Reading a minibinder interface with response regulator MprA

The target is response regulator MprA from Planctomycetota, possibly a single domain of it: MQLTHPNVLITDDDRDFRLSLADALTRRGYAPVLAADGIEALDVIRHGNIHLALMDVHMPRLDGLGTLETVRSQHPDMPCILMSAELDDAIVARAIALRTPEVLRKPFRLQVLAEKIQRLMDAAYRIR

The starting binder is a minibinder of 89 residues: SPIRKAYLIRQIKRVLRELIVILLKNGLVEESIWREVSDTNTHWGLENIHFIFFQRFQSHVRKGKATPEDDREVFALFREVRKYLHELA

A model of the two together, with the target as the first chain:
């Protein structure tokens, strides 16, 4: 079974970044859902049918790694991608420990993100 | 329509050039960016340039390096580019 317009959560505290990325993903056949921080992201995940979550590491209130911890406890197999302008070894190691090795350093090109999303979507949801 | 598409591309480039002035002033892009914008005529290419500009400026703001004036002006320009990119799609 292949998803039509998979629901992709975009979590970043920058409104213009969220909107620009949402437009780009919509054009590529995804259905973006937006959250401004980790608390909103968890609410959306709880109440929505989210197939993949994009999360910025650095956000107010609940950051992306804290959000990811909760996601993994409640949705162990949900594909996630972390985004960060500032990656260090500790952030990467924690992401790997949370079974989320897909991390993107900003700035990244839209093609790179789209390829990662599609690969993770295929692995998680495509029936062969 | 080809005429409407050409108009939208021209408007996107106009706003991207306004962004470049601010981004160069803040050391966030190099002078070669002028030619890259000039030579890019596809929706995908212009969208990617816009997205790269967003990411670079977002980092600048988060490091506390953006003036309030630049933050307001860049914010408005990003919204304008997004509007035209949406209409181009």
């Amino acid at each position: 079974m292949q998803l039509t317009h998979p629901n992709v959560l975009i979590t970043d505290d920058d409104r213009d970044f969220r909107l620009s990325l949402a437009d780009a993903l919509t054009r590529r056949g995804y259905a973006p859902v937006l959250a401004a921080d980790g608390i909103e992201a968890l609410d959306v995940i709880r109440h929505g049918n989210i197939h993949l979550a994009l999360m910025d590491v650095h956000m107010p209130r609940l950051d992306g790694l804290g959000t990811l911890e909760t996601v993994r406890s409640q949705h162990p197999d949900m594909p996630c991608i972390l985004m960060s302008a500032e990656l260090d070894d500790a952030i990467v190691a924690r992401a790997i420990a949370l079974r989320t090795p897909e991390v993107l350093r900003k700035p990244f090109r839209l093609q790179v993100l789209a390829e990662k999303i599609q690969r993770l979507m295929d692995a998680a949801y495509r029936i062969r | 329509s080809p005429i409407r598409k050409a108009y939208l591309i021209r408007q996107i480039k106009r706003v991207l050039r306004e962004l470049i002035v601010i981004l160069l002033k803040n050391g966030l892009v190099e002078e070669s960016i002028w030619r890259e914008v000039s030579d890019t005529n596809t929706h995908w290419g212009l969208e990617n340039i816009h997205f790269i500009f967003f990411q670079r400026f977002q980092s600048h703001v988060r490091k506390g390096k953006a003036t309030p004036e630049d933050d307001r002006e860049v914010f408005a320009l990003f919204r304008e580019v997004r509007k035209y990119l949406h209409e181009l799609a």

The binder lays its third and fourth helices across a site with three kinds of surface. In the middle is a hydrophobic patch formed by target Phe17, Leu21, Pro107, Phe108 and Leu110. Target Arg27 and Arg28 form a basic edge, while target Asp12, Asp13, Asp14, Asp16, Asp23 and Asp56 supply negative charge. Every complex described here is a model, and every binding outcome is a prediction drawn from those models rather than a measurement.

The first design makes the mutation R82Y in the fourth helix, where binder Arg82 rests against target Leu19 and forms a salt bridge with target Asp23. It scores far below the starting design, which remains the running best. The variant has no reliable modeled placement, so its contacts cannot be read. Tyrosine has no positive charge to offer the aspartate, and its rigid ring may fit poorly where a flexible chain lay.

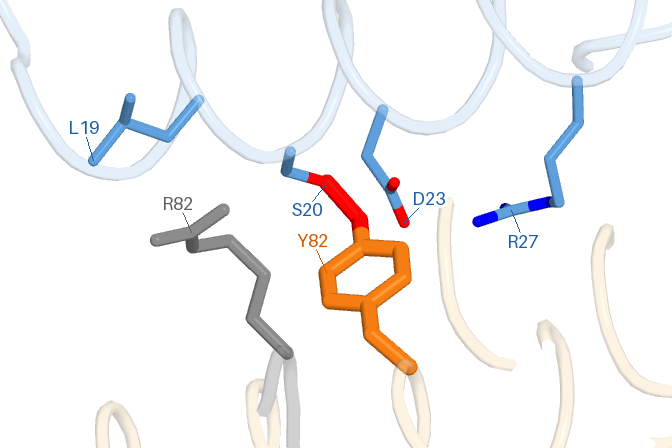
R82Y is shown with the old side chain in gray, the new one in orange, and target Leu19, Ser20, Asp23 and Arg27 in blue. In every panel, a dashed line is a polar contact in that particular model; a bond that most other predictions lack is treated as absent in the text.

Q55W changes the third helix. Binder Gln55 touches target Phe17, Pro107 and Phe108, and makes a hydrogen bond to the backbone of Phe108. By the score, this design is far inferior to the running best. Its position on the target is uncertain, but a plausible reading is that the bulky indole cannot reproduce the hydrogen bond of a slender amide in the same space.

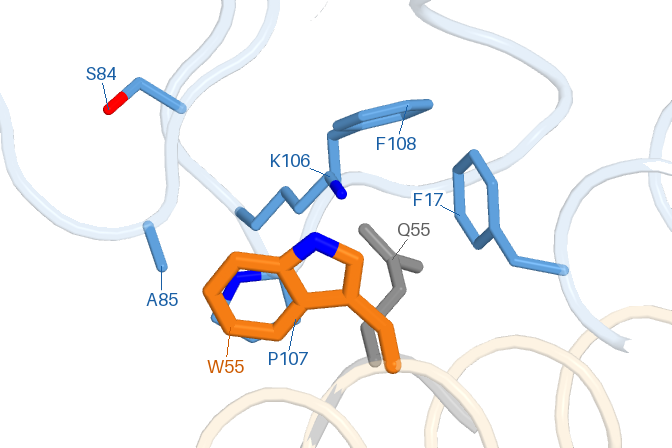
Q55W is overlaid on the earlier design's pose, near target Phe17, Lys106, Pro107 and Phe108.

Next door, binder Arg56 lies against target Pro107, and R56K exchanges it for the other strongly basic residue. The design scores above the running best and takes its place, so Lys56 is carried forward. Lysine touches the same proline and keeps the same charge. Its smaller end group may be easier to accommodate, though the contacts themselves do not explain the gain.

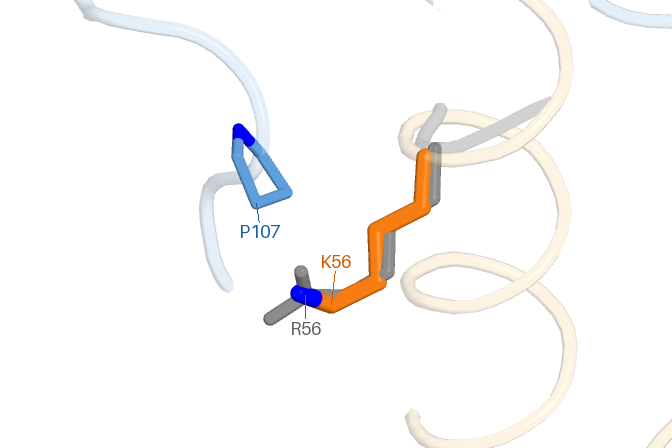
R56K is shown beside target Pro107.

Binder Glu47, also in the third helix, contacts target Ala24 and Leu110 while forming salt bridges with target Arg27 and Arg28. The mutation E47Y gives a design that scores far below the running best. No dependable arrangement of the complex emerges. The likely cost is the loss of a negative charge facing two arginines, perhaps compounded by the bulk of the ring.

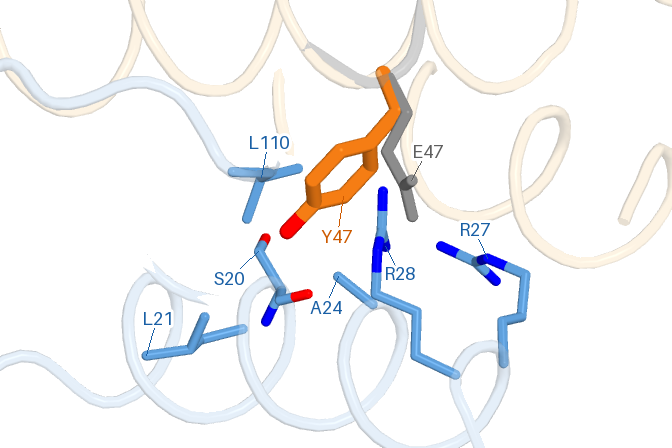
E47Y is superimposed on the earlier design's pose, with target Ala24, Arg27, Arg28 and Leu110 around it.

Q55Y puts a smaller aromatic than tryptophan at binder position 55, where glutamine in the running best touches target Pro107 and Phe108 and bonds to the latter's backbone. The result is far inferior by the score, and the model again fails to place the binder with confidence. Tyrosine can make hydrogen bonds, but its hydroxyl sits at the far end of a rigid ring, probably out of position for this backbone.

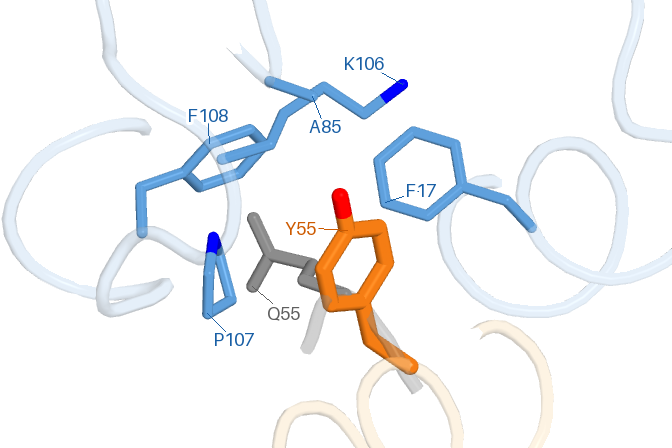
Q55Y is shown among target Phe17, Ala85, Lys106, Pro107 and Phe108.

In the fourth helix, R79N replaces a binder arginine that lies against target Asp16 and pairs with its charge. This design scores below the running best. Asn79 keeps no consistent contact with the target, presumably because it is too short to reach the aspartate and has no charge to attract it. The salt bridge appears useful, although the penalty is smaller than those seen so far at binder positions 47 and 55.

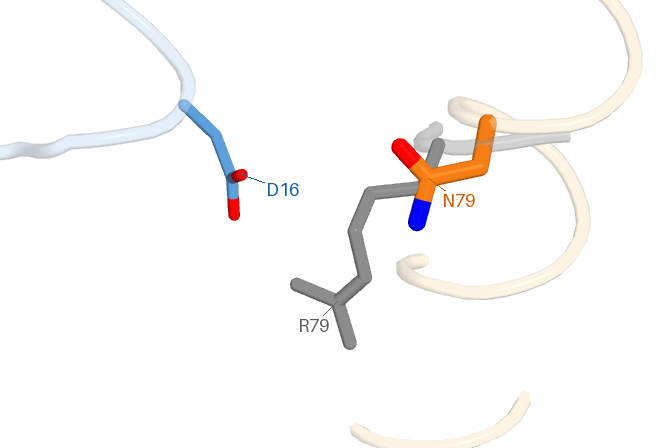
R79N is shown with target Asp16.

R82K keeps the positive charge at binder position 82, where arginine meets target Leu19 and Asp23. It scores far below the running best, and the modeled complex is too uncertain to show what lysine touches. Charge alone is apparently insufficient here. Arginine reaches farther, and its flat guanidinium group can donate paired hydrogen bonds to a carboxylate, so the same exchange that helps at position 56 may spoil the geometry at this one.

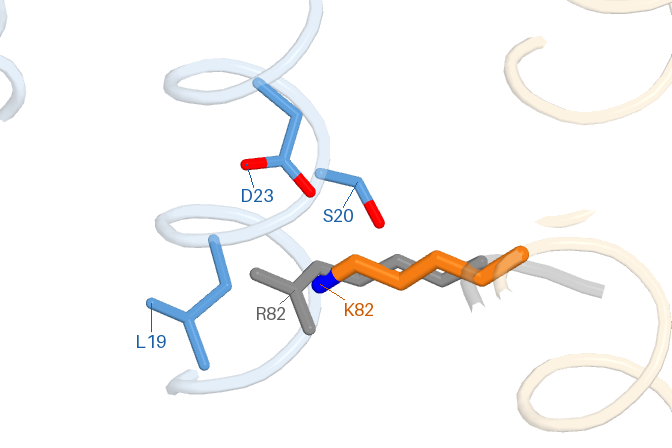
R82K is shown near target Leu19, Ser20 and Asp23.

R82Q replaces that same arginine, the partner of target Leu19 and Asp23, with a neutral amide. The design is inferior to the running best by the score, though less severely than the tyrosine and lysine versions. Binder Gln82 hydrogen bonds to target Ser20 and Asp23 and sits against Ser20. These polar contacts may partly compensate for the missing salt bridge. That glutamine fares better than lysine suggests that hydrogen bond geometry matters here alongside charge.

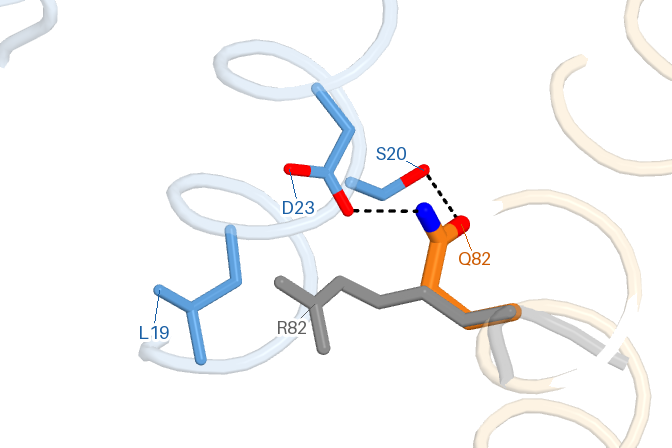
R82Q is shown with target Leu19, Ser20 and Asp23.

Binder Trp44, in the third helix, leans on target Arg27 and Arg28 in the running best. W44D trades its large ring for a short acid. This design scores far above the running best and succeeds it, carrying Asp44 forward with Lys56. Asp44 makes no persistent contact with the target, so direct contacts do not account for the improvement. A negative charge near the basic edge may help through longer-range attraction, or removing the indole may relieve an awkward fit against the arginines. This one mutation cannot separate those possibilities.

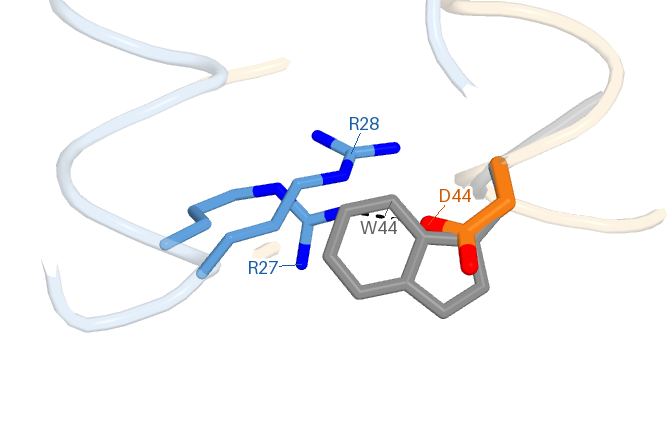
W44D is shown beside target Arg27 and Arg28.

Farther along the third helix, binder Ser59 only grazes target Ala85. With S59L, the design scores about level with the running best, and the mutation is not kept. Leu59 makes fuller contact with Ala85, and binder Gln58 now also rests against target Asp14. The added contact brings no clear predicted benefit, perhaps because it lies at the rim of the site, where a leucine would stay partly exposed.

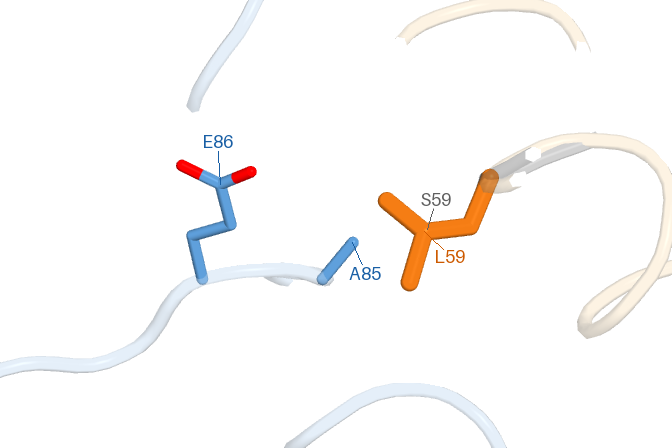
S59L is shown near target Ala85 and Glu86.

Q55R puts a long, flexible, charged residue in place of binder Gln55, which contacts target Phe17, Pro107 and Phe108 and holds the backbone hydrogen bond. By the score it is far inferior to the running best, and no trustworthy pose is obtained. Positive charge near target Lys106 may hurt, but that would not explain the two neutral aromatics. All three replacements are larger than glutamine, which points to a confined space with a specific hydrogen bonding requirement.

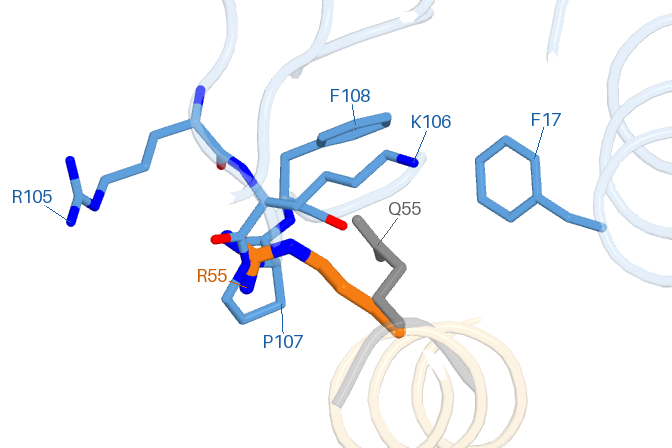
Q55R is placed on the earlier design's pose, near target Phe17, Arg105, Lys106, Pro107 and Phe108.

E47D shortens binder Glu47 by one methylene group, keeping the charge that pairs with target Arg27 and Arg28 beside target Ala24 and Leu110. The design scores far below the running best. Asp47 makes neither salt bridge and only brushes Ala24 and Leu110. Contacts also change elsewhere: binder Arg79 loses target Asp16, binder Arg82 switches from target Asp23 to Asp16, and binder Glu36 gains a salt bridge with target Arg109. Together with E47Y, this suggests that the position needs both negative charge and the reach of glutamate to hold the interface in register.

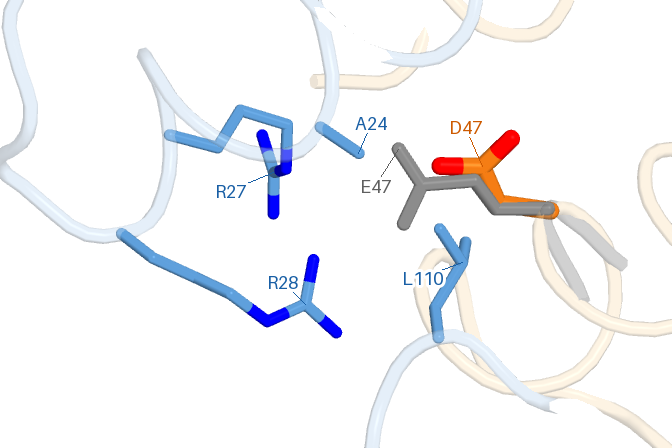
E47D is shown with target Ala24, Arg27, Arg28 and Leu110.

Binder Phe51 projects from the third helix into the hydrophobic patch, among target Phe17, Leu21, Phe108 and Leu110. F51Y adds a single hydroxyl to its ring. The variant is far inferior to the running best by the score. Tyr51 touches the same residues, while binder Gln58 gains contact with target Phe17 and binder Arg79 loses its close packing against target Asp16. Those small shifts hardly explain so large a drop. More likely, the hydroxyl gives up its water on entering nonpolar surroundings and finds no hydrogen bond partner in return.

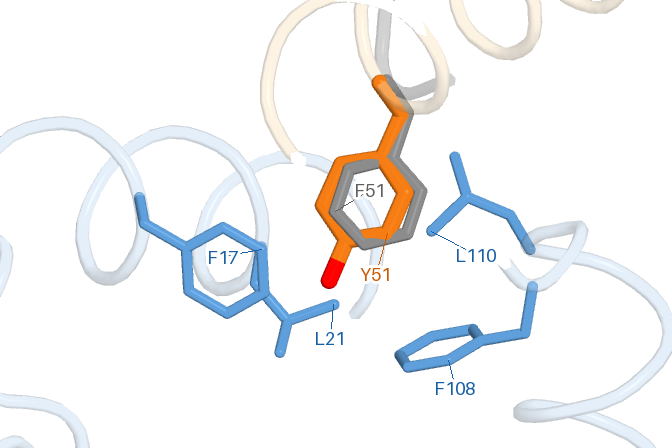
F51Y is shown among target Phe17, Leu21, Phe108 and Leu110.

S59D places an acid at binder position 59, where serine makes only glancing contact with target Ala85. The score is essentially unchanged from the running best, and serine stays. Asp59 lies against Ala85 and brings its charge close to that of target Glu86. Any repulsion seems small or offset. With both leucine and aspartate tolerated, this position probably contributes little to the predicted binding.

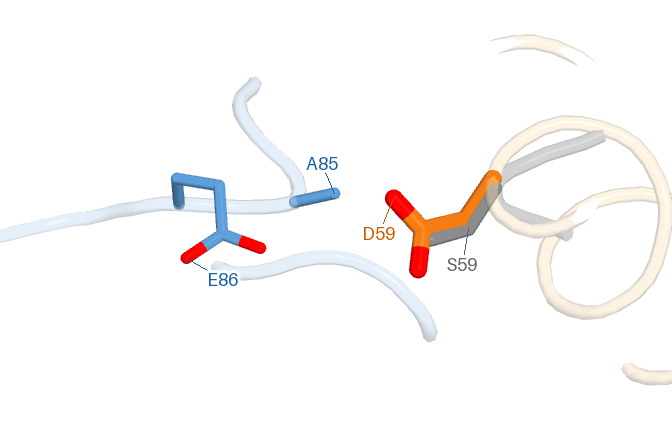
S59D is shown beside target Ala85 and Glu86.

In the fourth helix, binder Phe75 sits at the limit of contact with target Asp14 and Asp16. The F75R design scores far above the running best and replaces it, adding Arg75 to Asp44 and Lys56. The arginine forms salt bridges with both aspartates, and binder Phe54 gains contact with target Ser20. The probable reason is complementarity: a nonpolar ring offers little to two carboxylates, whereas a long, positive side chain can engage both.

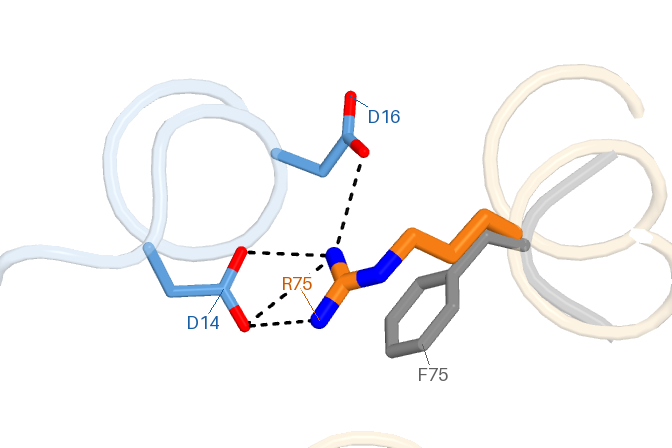
F75R is shown with target Asp14 and Asp16.

Binder His86, farther along the same helix, makes marginal contact with target Asp23. H86R scores about the same as the running best and is not carried forward. Arg86 does rest against Asp23 and form a salt bridge with it. That aspartate already has a partner in binder Arg82, so another may add little, particularly if the pair is exposed to water. A new salt bridge in a model does not by itself imply stronger predicted binding.

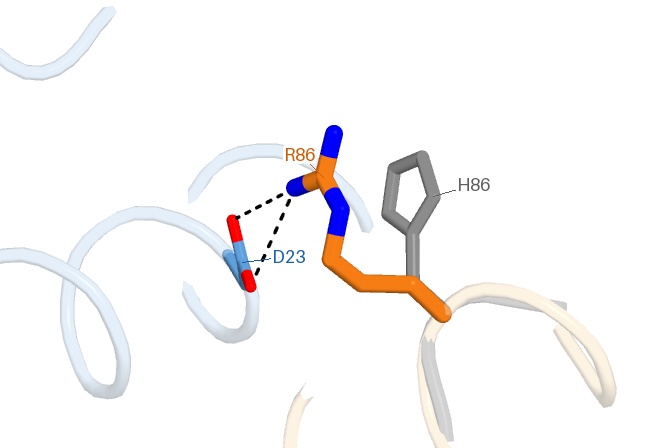
H86R is shown beside target Asp23.

The best design overall carries W44D, R56K and F75R, scores far above the start, and has a confidently modeled interface. Its sequence is: SPIRKAYLIRQIKRVLRELIVILLKNGLVEESIWREVSDTNTHDGLENIHFIFFQKFQSHVRKGKATPEDDREVRALFREVRKYLHELA

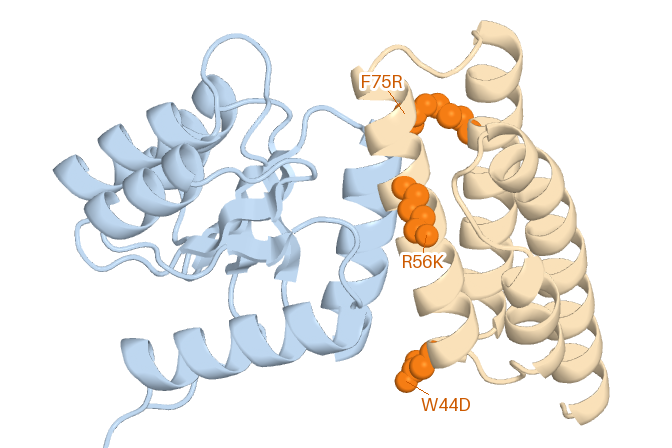
The final complex is shown with the target in pale blue, the binder in pale orange, and the side chains changed by W44D, R56K and F75R as orange spheres.

The predictions favor a binder whose third helix fits the center of the site closely. Binder position 51 calls for a nonpolar ring against target Phe17, Leu21, Phe108 and Leu110. Position 55 favors glutamine, which bonds to the backbone of target Phe108, and position 47 favors glutamate, long enough to reach target Arg27 and Arg28. Nearby, aspartate is preferred to tryptophan at binder position 44, and lysine to arginine at 56. In the final model, binder Asn48 also bonds to the backbone of target Leu110, binder Gln58 to target Asp12, Asp14 and Lys106, and binder Arg62 pairs with target Asp12, Asp13 and Asp56, though no mutation tests their importance.

Along the fourth helix, the predictions favor arginines at binder positions 75, 79 and 82, facing target Asp14, Asp16 and Asp23. Binder positions 59 and 86 appear indifferent to the changes tried. The changes to avoid are larger side chains at 55, a hydroxyl on the ring at 51, a shorter acid or an aromatic at 47, and giving up the arginine at 79 or 82, in the latter case even for lysine.